# Editing a minibinder against an acidic, aromatic β-sheet edge

The binder, a 72-residue miniprotein, covers a patch of β-strands and loops where aromatic side chains lie among glutamates. This surface belongs to a secretion system C-terminal sorting domain-containing protein from the Bacteroidota/Chlorobiota group. All structures and binding effects here are inferred by computation, not observed.

Target sequence: MKSNINGVLTEYKLGQNYPNPFNPSTKINFSLPERLFISLKIFNSLGEEIETLLNEEFEKGSYEYEWNAANLPSGIYFYKLQTDSFTETKKMILLK

Starting binder: SNYEEYEIRIPGHLVIVRFDLDRPPSTVWIYRLRRKGGRPELTRLRATMSHESIERVRRRYEREKREAERRQ

Predicted complex (target, then binder):
Amino acid sequence: MKSNINGVLTEYKLGQNYPNPFNPSTKINFSLPERLFISLKIFNSLGEEIETLLNEEFEKGSYEYEWNAANLPSGIYFYKLQTDSFTETKKMILLK
Amino acid sequence: SNYEEYEIRIPGHLVIVRFDLDRPPSTVWIYRLRRKGGRPELTRLRATMSHESIERVRRRYEREKREAERRQ
């Protein structure tokens, strides 16, 4: 059984998107230390939720989500990773 | 590369799951293609996880496939 990777435990992490600024695609990295229900949501500069990218149960691991924002205007956006015990928000810049 | 791929038809969209089995921890690529307002939308997710977690992901998608087929 290979449930552990040499004693390294994955921790909660929400990475800065790359590239940033982006046009029109970017990658959002995150990691989960255990299996749990998560949401990953996008907000505009007014704080309005404009899209839910993920809203389901995920296994322990490291993840890279590719997001395409081709149908959104240039501007400042925020992405939020949320679980029962972890919440983090980061800023990204769409520059078409 | 040595990998395994599944095509899973779910109501309203198509899911392709690819497992890269060359080395632990394994990589899983999950592609979801669906129509949103008549326009195709592609979602791509890459994950690195243990073999045990890979098996849970595989079982989940197999279950979702069976449920989708049952509803049709």
């Amino acid at each position: 059984m290979k449930s552990n990777i040499n004693g390294v435990l994955t921790e909660y992490k929400l990475g800065q998107n790359y590239p940033n600024p982006f046009n029109p695609s970017t990658k959002i990295n995150f990691s989960l230390p255990e299996r749990l229900f998560i949401s990953l949501k996008i907000f505009n500069s007014l704080g309005e939720e404009i899209e839910t990218l993920l809203n389901e149960e995920f296994e322990k691991g490291s993840y890279e989500y590719e997001w395409n924002a081709a149908n959104l205007p240039s501007g400042i956006y925020f992405y939020k990773l949320q679980t029962d015990s972890f919440t983090e928000t980061k800023k990204m810049i769409l520059l078409k | 590369s040595n990998y395994e791929e599944y095509e899973i038809r779910i109501p309203g969209h198509l899911v392709i799951v690819r497992f890269d089995l060359d080395r632990p921890p394994s990589t899983v690529w999950i592609y979801r293609l669906r129509r949103k307002g008549g326009r195709p939308e592609l979602t791509r997710l890459r994950a690195t996880m243990s073999h045990e977690s890979i098996e849970r992901v595989r079982r989940r998608y197999e279950r979702e496939k069976r449920e989708a087929e049952r509803r049709q």

The binder's fourth strand pairs with a target strand, forming backbone hydrogen bonds to target S62, E64 and E66. Binder T43, L45, A47 and M49 face a patch formed by target F58, Y63 and Y65, while binder arginines form salt bridges with nearby glutamates. Each variant is compared with the parent sequence, the leading design at that point. All edits are in the binder.

## 1. P24D

P24D outperforms the starting binder in silico and is carried forward. Neither residue at this third-strand position contacts the target consistently, and binder L45 loses its packing against target Y63, so the contacts do not explain the gain. Aspartate may simply suit a strand better than proline, which lacks a backbone NH.

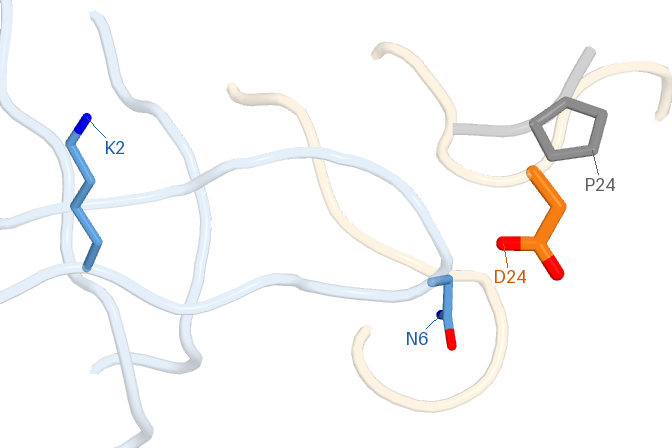
P24D near target K2 and N6, with the old side chain gray, the new one orange and target residues blue. These views use one predicted model apiece and draw its polar contacts as dashes; the description keeps to bonds found in a majority of the models.

## 2. L45G

L45G brings a large predicted loss and is discarded. Leucine on the pairing strand rests against target F58 and Y65, whereas glycine only grazes target E64 and Y65. Removing the side chain probably leaves the aromatic patch uncovered and loosens the strand.

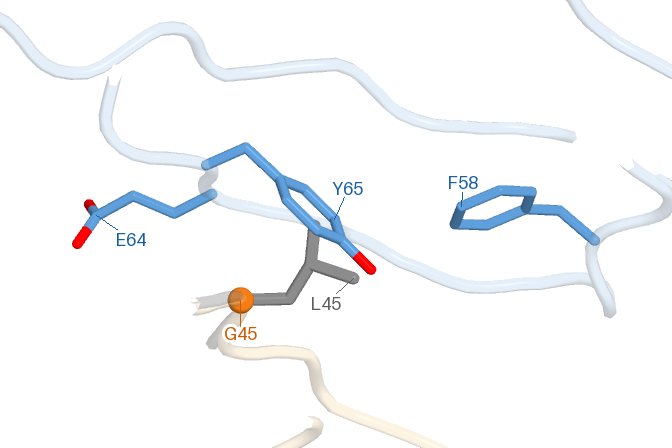
L45G with target F58, E64 and Y65.

## 3. D24T, P25F, R44Y, A47S

These edits are predicted to be severely damaging, and the parent sequence stays. No reliable complex is modelled. Previously, binder P25 touched target V8, R44 formed a salt bridge with target E66, and A47 lay against target Y63. Tyrosine cannot replace that charge, but no single edit can be blamed.

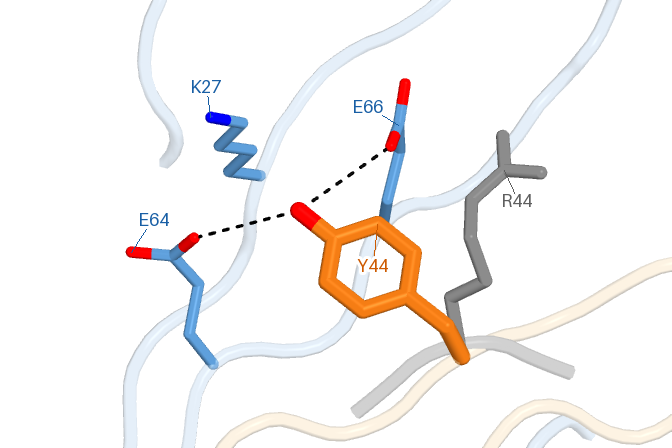
R44Y with target K27, E64 and E66.

## 4. I30V

With I30V the modelled interface improves, and the edit joins the parent sequence. Neither side chain at this third-strand position engages the target, so any effect is presumably indirect. Binder L45 regains target Y63 and binder K36 forms a salt bridge with target E51, although binder R32 loses its bridge to target E56.

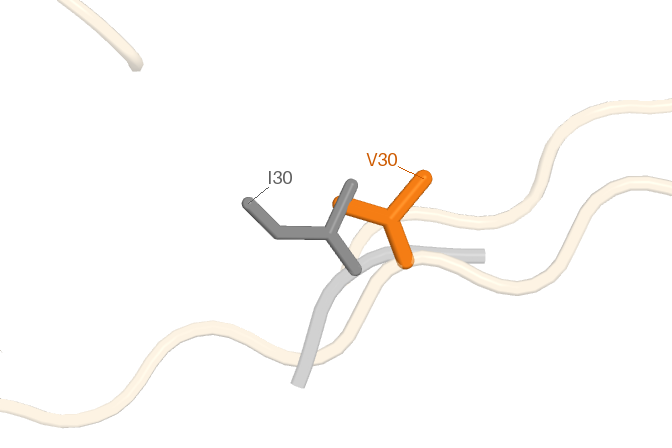
I30V, with no target residue close enough to draw.

## 5. A47L

A47L is predicted to destabilize the complex greatly and is dropped. Alanine's methyl group sits against target Y63, and with leucine the binder cannot be placed reliably. There is probably too little room between the paired strands and the ring.

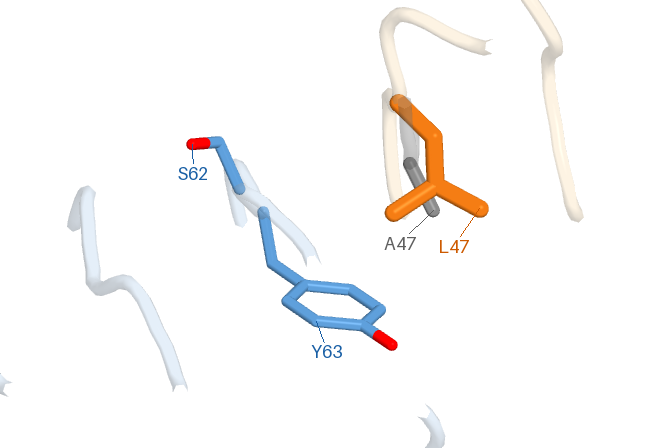
A47L with target S62 and Y63.

## 6. H13V

H13V is predicted to be tolerated but offers no advantage, so histidine stays. This second-strand position makes no lasting target contact with either side chain.

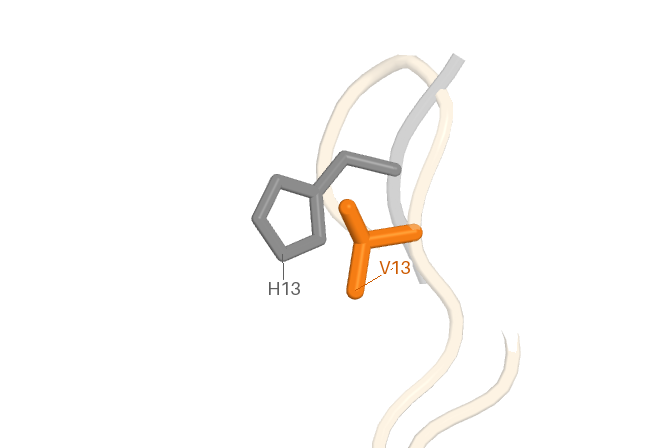
H13V, with no target residue near enough to show.

## 7. L45I, R46K, A47G, T48S

This rewritten pairing strand underperforms by a wide margin in silico and is set aside. Isoleucine keeps leucine's aromatic partners, and K46 and S48 keep their backbone hydrogen bonds. However, lysine lacks arginine's salt bridge to target E64, and glycine only brushes target Y63. The binder shifts, and its R44 loses both the backbone bond and the salt bridge to target E66. Individually modest changes may together unsettle the pairing.

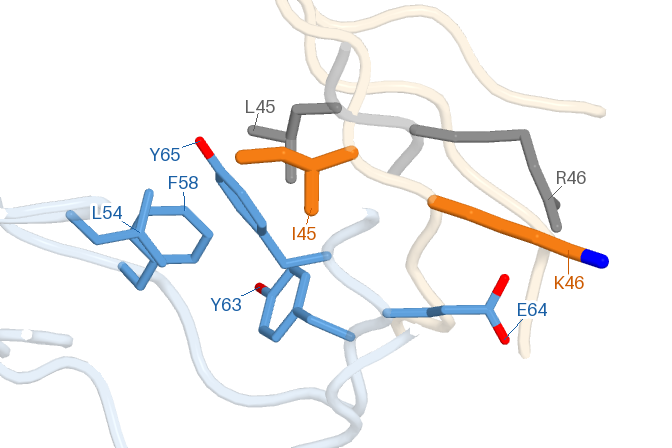
L45I and R46K with target L54, F58, Y63, E64 and Y65.

## 8. G12N, P25I, T48E, S53A

The combination yields a predicted gain, and all four edits enter the parent sequence. Isoleucine on the third strand reaches target V8, which proline no longer held, and binder R34 gains a salt bridge to target E51. Position 48 keeps its backbone bond to target S62, helix position 53 still meets target E59, and loop position 12 stays clear. The added hydrophobic contact may help, but its contribution is not isolated.

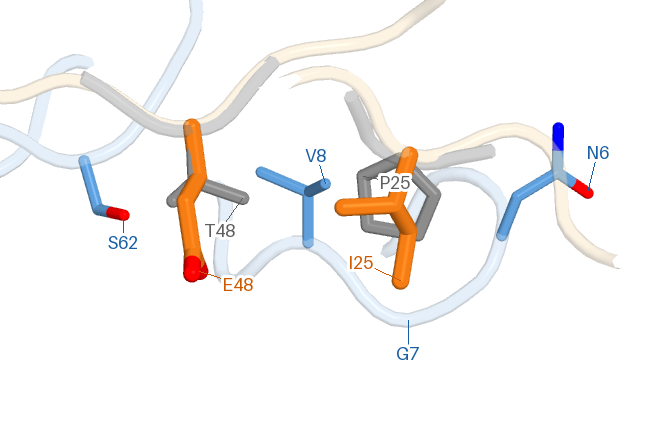
T48E and P25I with target N6, G7, V8 and S62.

## 9. R32Q, L45G, A47I, R60N

The modelled interface deteriorates sharply with these edits, and none is kept. No dependable binding arrangement emerges. Binder R32 and R60 had little target contact in the parent sequence, whereas L45 and A47 covered the aromatic patch. Stripping the first of that pair and enlarging the second are the likelier causes.

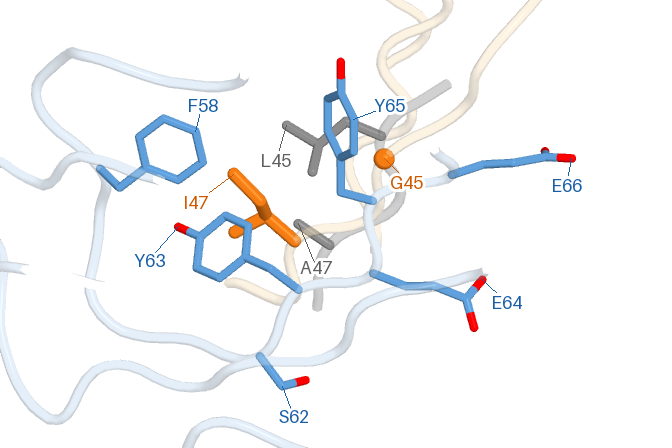
L45G and A47I laid onto the earlier design's pose, with target F58 and S62 through E66.

## 10. E41W

E41W is neutral in silico and is not adopted. On the fourth strand, tryptophan removes a negative charge near target E51 and lies against target N68, A70 and N71. Meanwhile, binder R34 and K36 lose contacts with target E51, which may cancel the benefit.

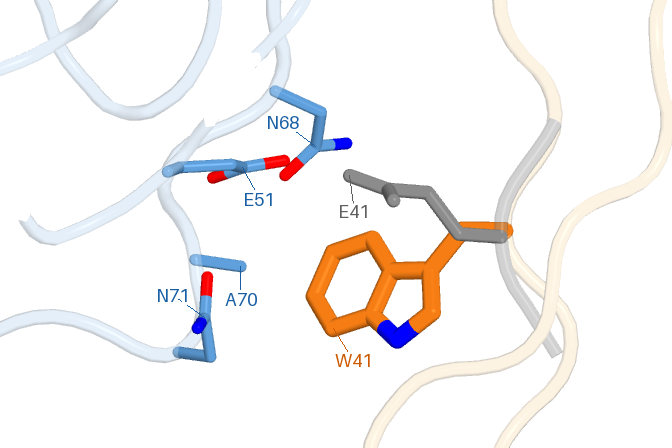
E41W with target E51, N68, A70 and N71.

## 11. A47K

A large predicted loss follows A47K, so alanine remains. Its contact with target Y63 gives way to a complex too uncertain to interpret. A positive charge might seem suited to this acidic target, but lysine, like leucine, is probably too big here.

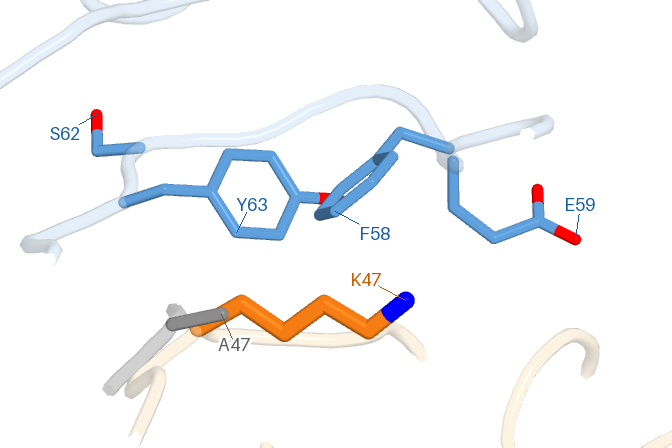
A47K with target F58, E59, S62 and Y63.

## 12. E41Q, R44L, A47R, S50D

This variant is predicted to destabilize the complex severely and is rejected. The binder has no trustworthy placement. Previously, its R44 paired with target E66 through the backbone, while loop residue S50 only skimmed target I5 and V8. Arginine crowding target Y63 from position 47 would fit the earlier results, though the other edits may contribute.

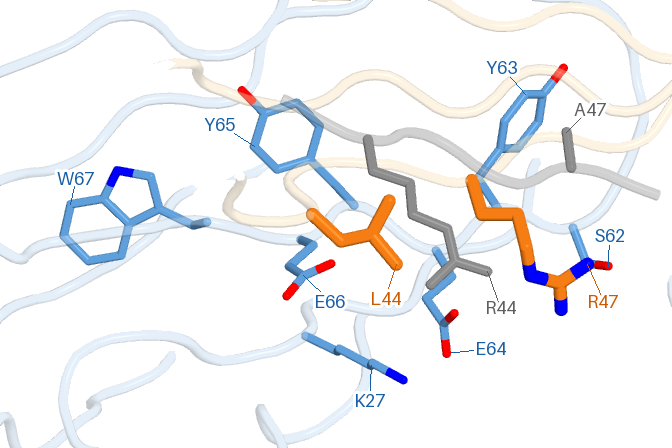
A47R and R44L laid onto the earlier design's pose, with target K27 and S62 through W67.

## 13. R46K

R46K leaves predicted binding essentially unchanged, and the parent sequence stands. Lysine loses arginine's side-chain packing against target E64 but retains the backbone hydrogen bond, suggesting that the backbone matters more here.

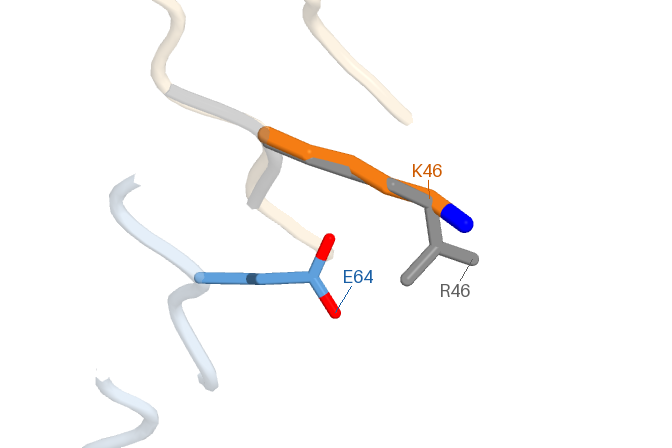
R46K with target E64.

## 14. K36M, R44E, L45V, E48A

These edits fall far short of the parent sequence in silico and are abandoned. The binder docks differently, with V45 against target K91 and I93, and A48 against target Y18. Position 36 loses its salt bridge to target E51, and positions 44 and 48 lose their strand pairing. Swapping positive charges for neutral and negative ones plausibly disfavors the original acidic site.

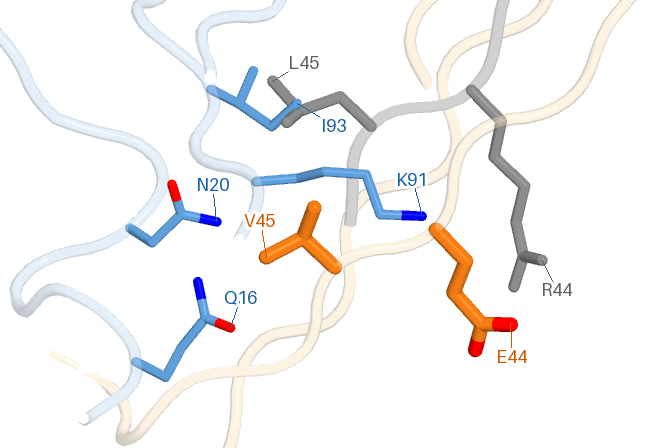
L45V and R44E, with the old binder laid onto the new pose, near target Q16, N20, K91 and I93.

## 15. R46K, E48R, S50D, A53S

This set is predicted to be tolerated, without a gain, and is not retained. Positions 46 and 48 preserve their backbone bonds to target E64 and S62, despite the charge reversal at 48. Aspartate adds a salt bridge to target K60, while serine makes less contact with target E59 than alanine did, though binder V57 now meets that glutamate.

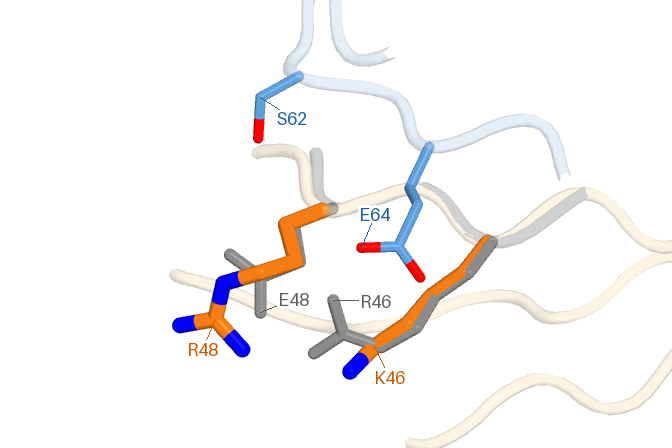
R46K and E48R with target S62 and E64.

## 16. F19Y, R35E, R46K, I54G

Together these edits are predicted to be advantageous, and they form the new parent sequence. Lysine again keeps the backbone bond to target E64. Positions 19 and 35, in strands, and 54, in the helix, have no persistent target contact before or after. Since R46K alone was neutral, the gain presumably involves the others, but the contacts do not explain it.

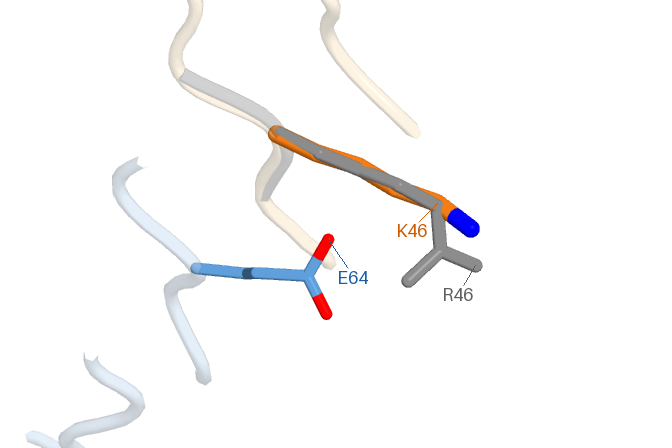
R46K beside target E64.

## 17. E48R, S50D, H51R, R58K

The variant incurs a heavy predicted loss and is not kept. No convincing complex forms in the model. Of the replaced residues, only E48 held the target, through its backbone bond to S62. E48R and S50D were tolerated in variant 15, so the helix edits or the changed background may be responsible.

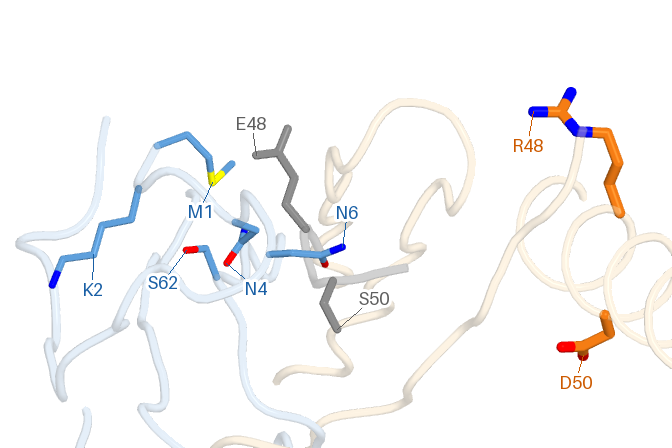
E48R and S50D laid onto the earlier design's pose, with target M1, K2, N4, N6 and S62.

## 18. R44H, M49F, S50I, V57I

These edits are predicted to be highly damaging, leaving the parent sequence in place. The binder's position becomes uncertain. Previously, its R44 bridged to target E66 and M49 lay against target E59 and Y63, while S50 and V57 made little or no contact. Losing the charge or introducing a rigid ring could each be costly.

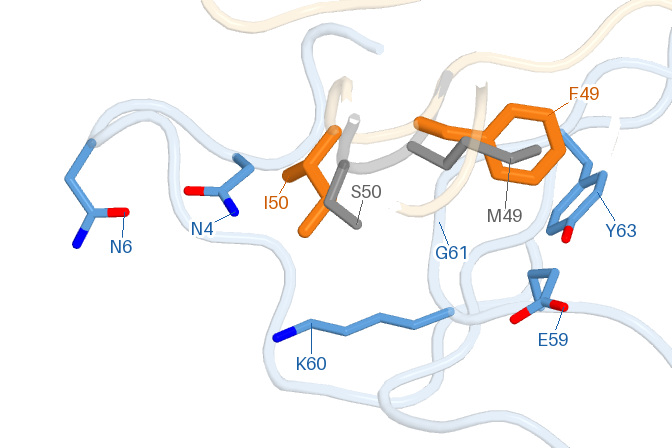
M49F and S50I with target N4, N6, E59, K60, G61 and Y63.

## The resulting design

Variant 16 is the best overall, with a confidently modelled interface and a large predicted gain over the start. It carries G12N, F19Y, P24D, P25I, I30V, R35E, R46K, T48E, S53A and I54G.

Final binder: SNYEEYEIRIPNHLVIVRYDLDRDISTVWVYRLREKGGRPELTRLKAEMSHEAGERVRRRYEREKREAERRQ

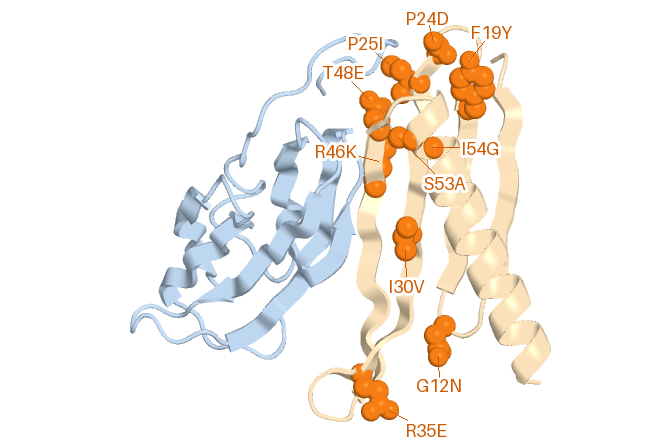
The final complex, with the target pale blue, the binder pale orange and side chains that differ from the start as orange spheres.

## What this target wants from a binder

The predictions favor an intact strand pairing, with binder positions 44, 46 and 48 hydrogen-bonded to target E66, E64 and S62. Position 46 accepts arginine or lysine, and 48 can accept varied polar side chains. Arginine is the safest choice at 44, although it was never replaced alone.

The clearest preferences lie over target F58, Y63 and Y65: leucine at binder position 45 and a small alanine at 47, flanked by T43 and M49. Around that core, the final model pairs binder R34 and K36 with target E51, R32 and R60 with target E56, and R56 with target E59.

The predictions argue against glycine at 45, bulky residues at 47, and changing several pairing-strand residues at once. Gains came from variants that preserved the core and mostly edited positions outside it.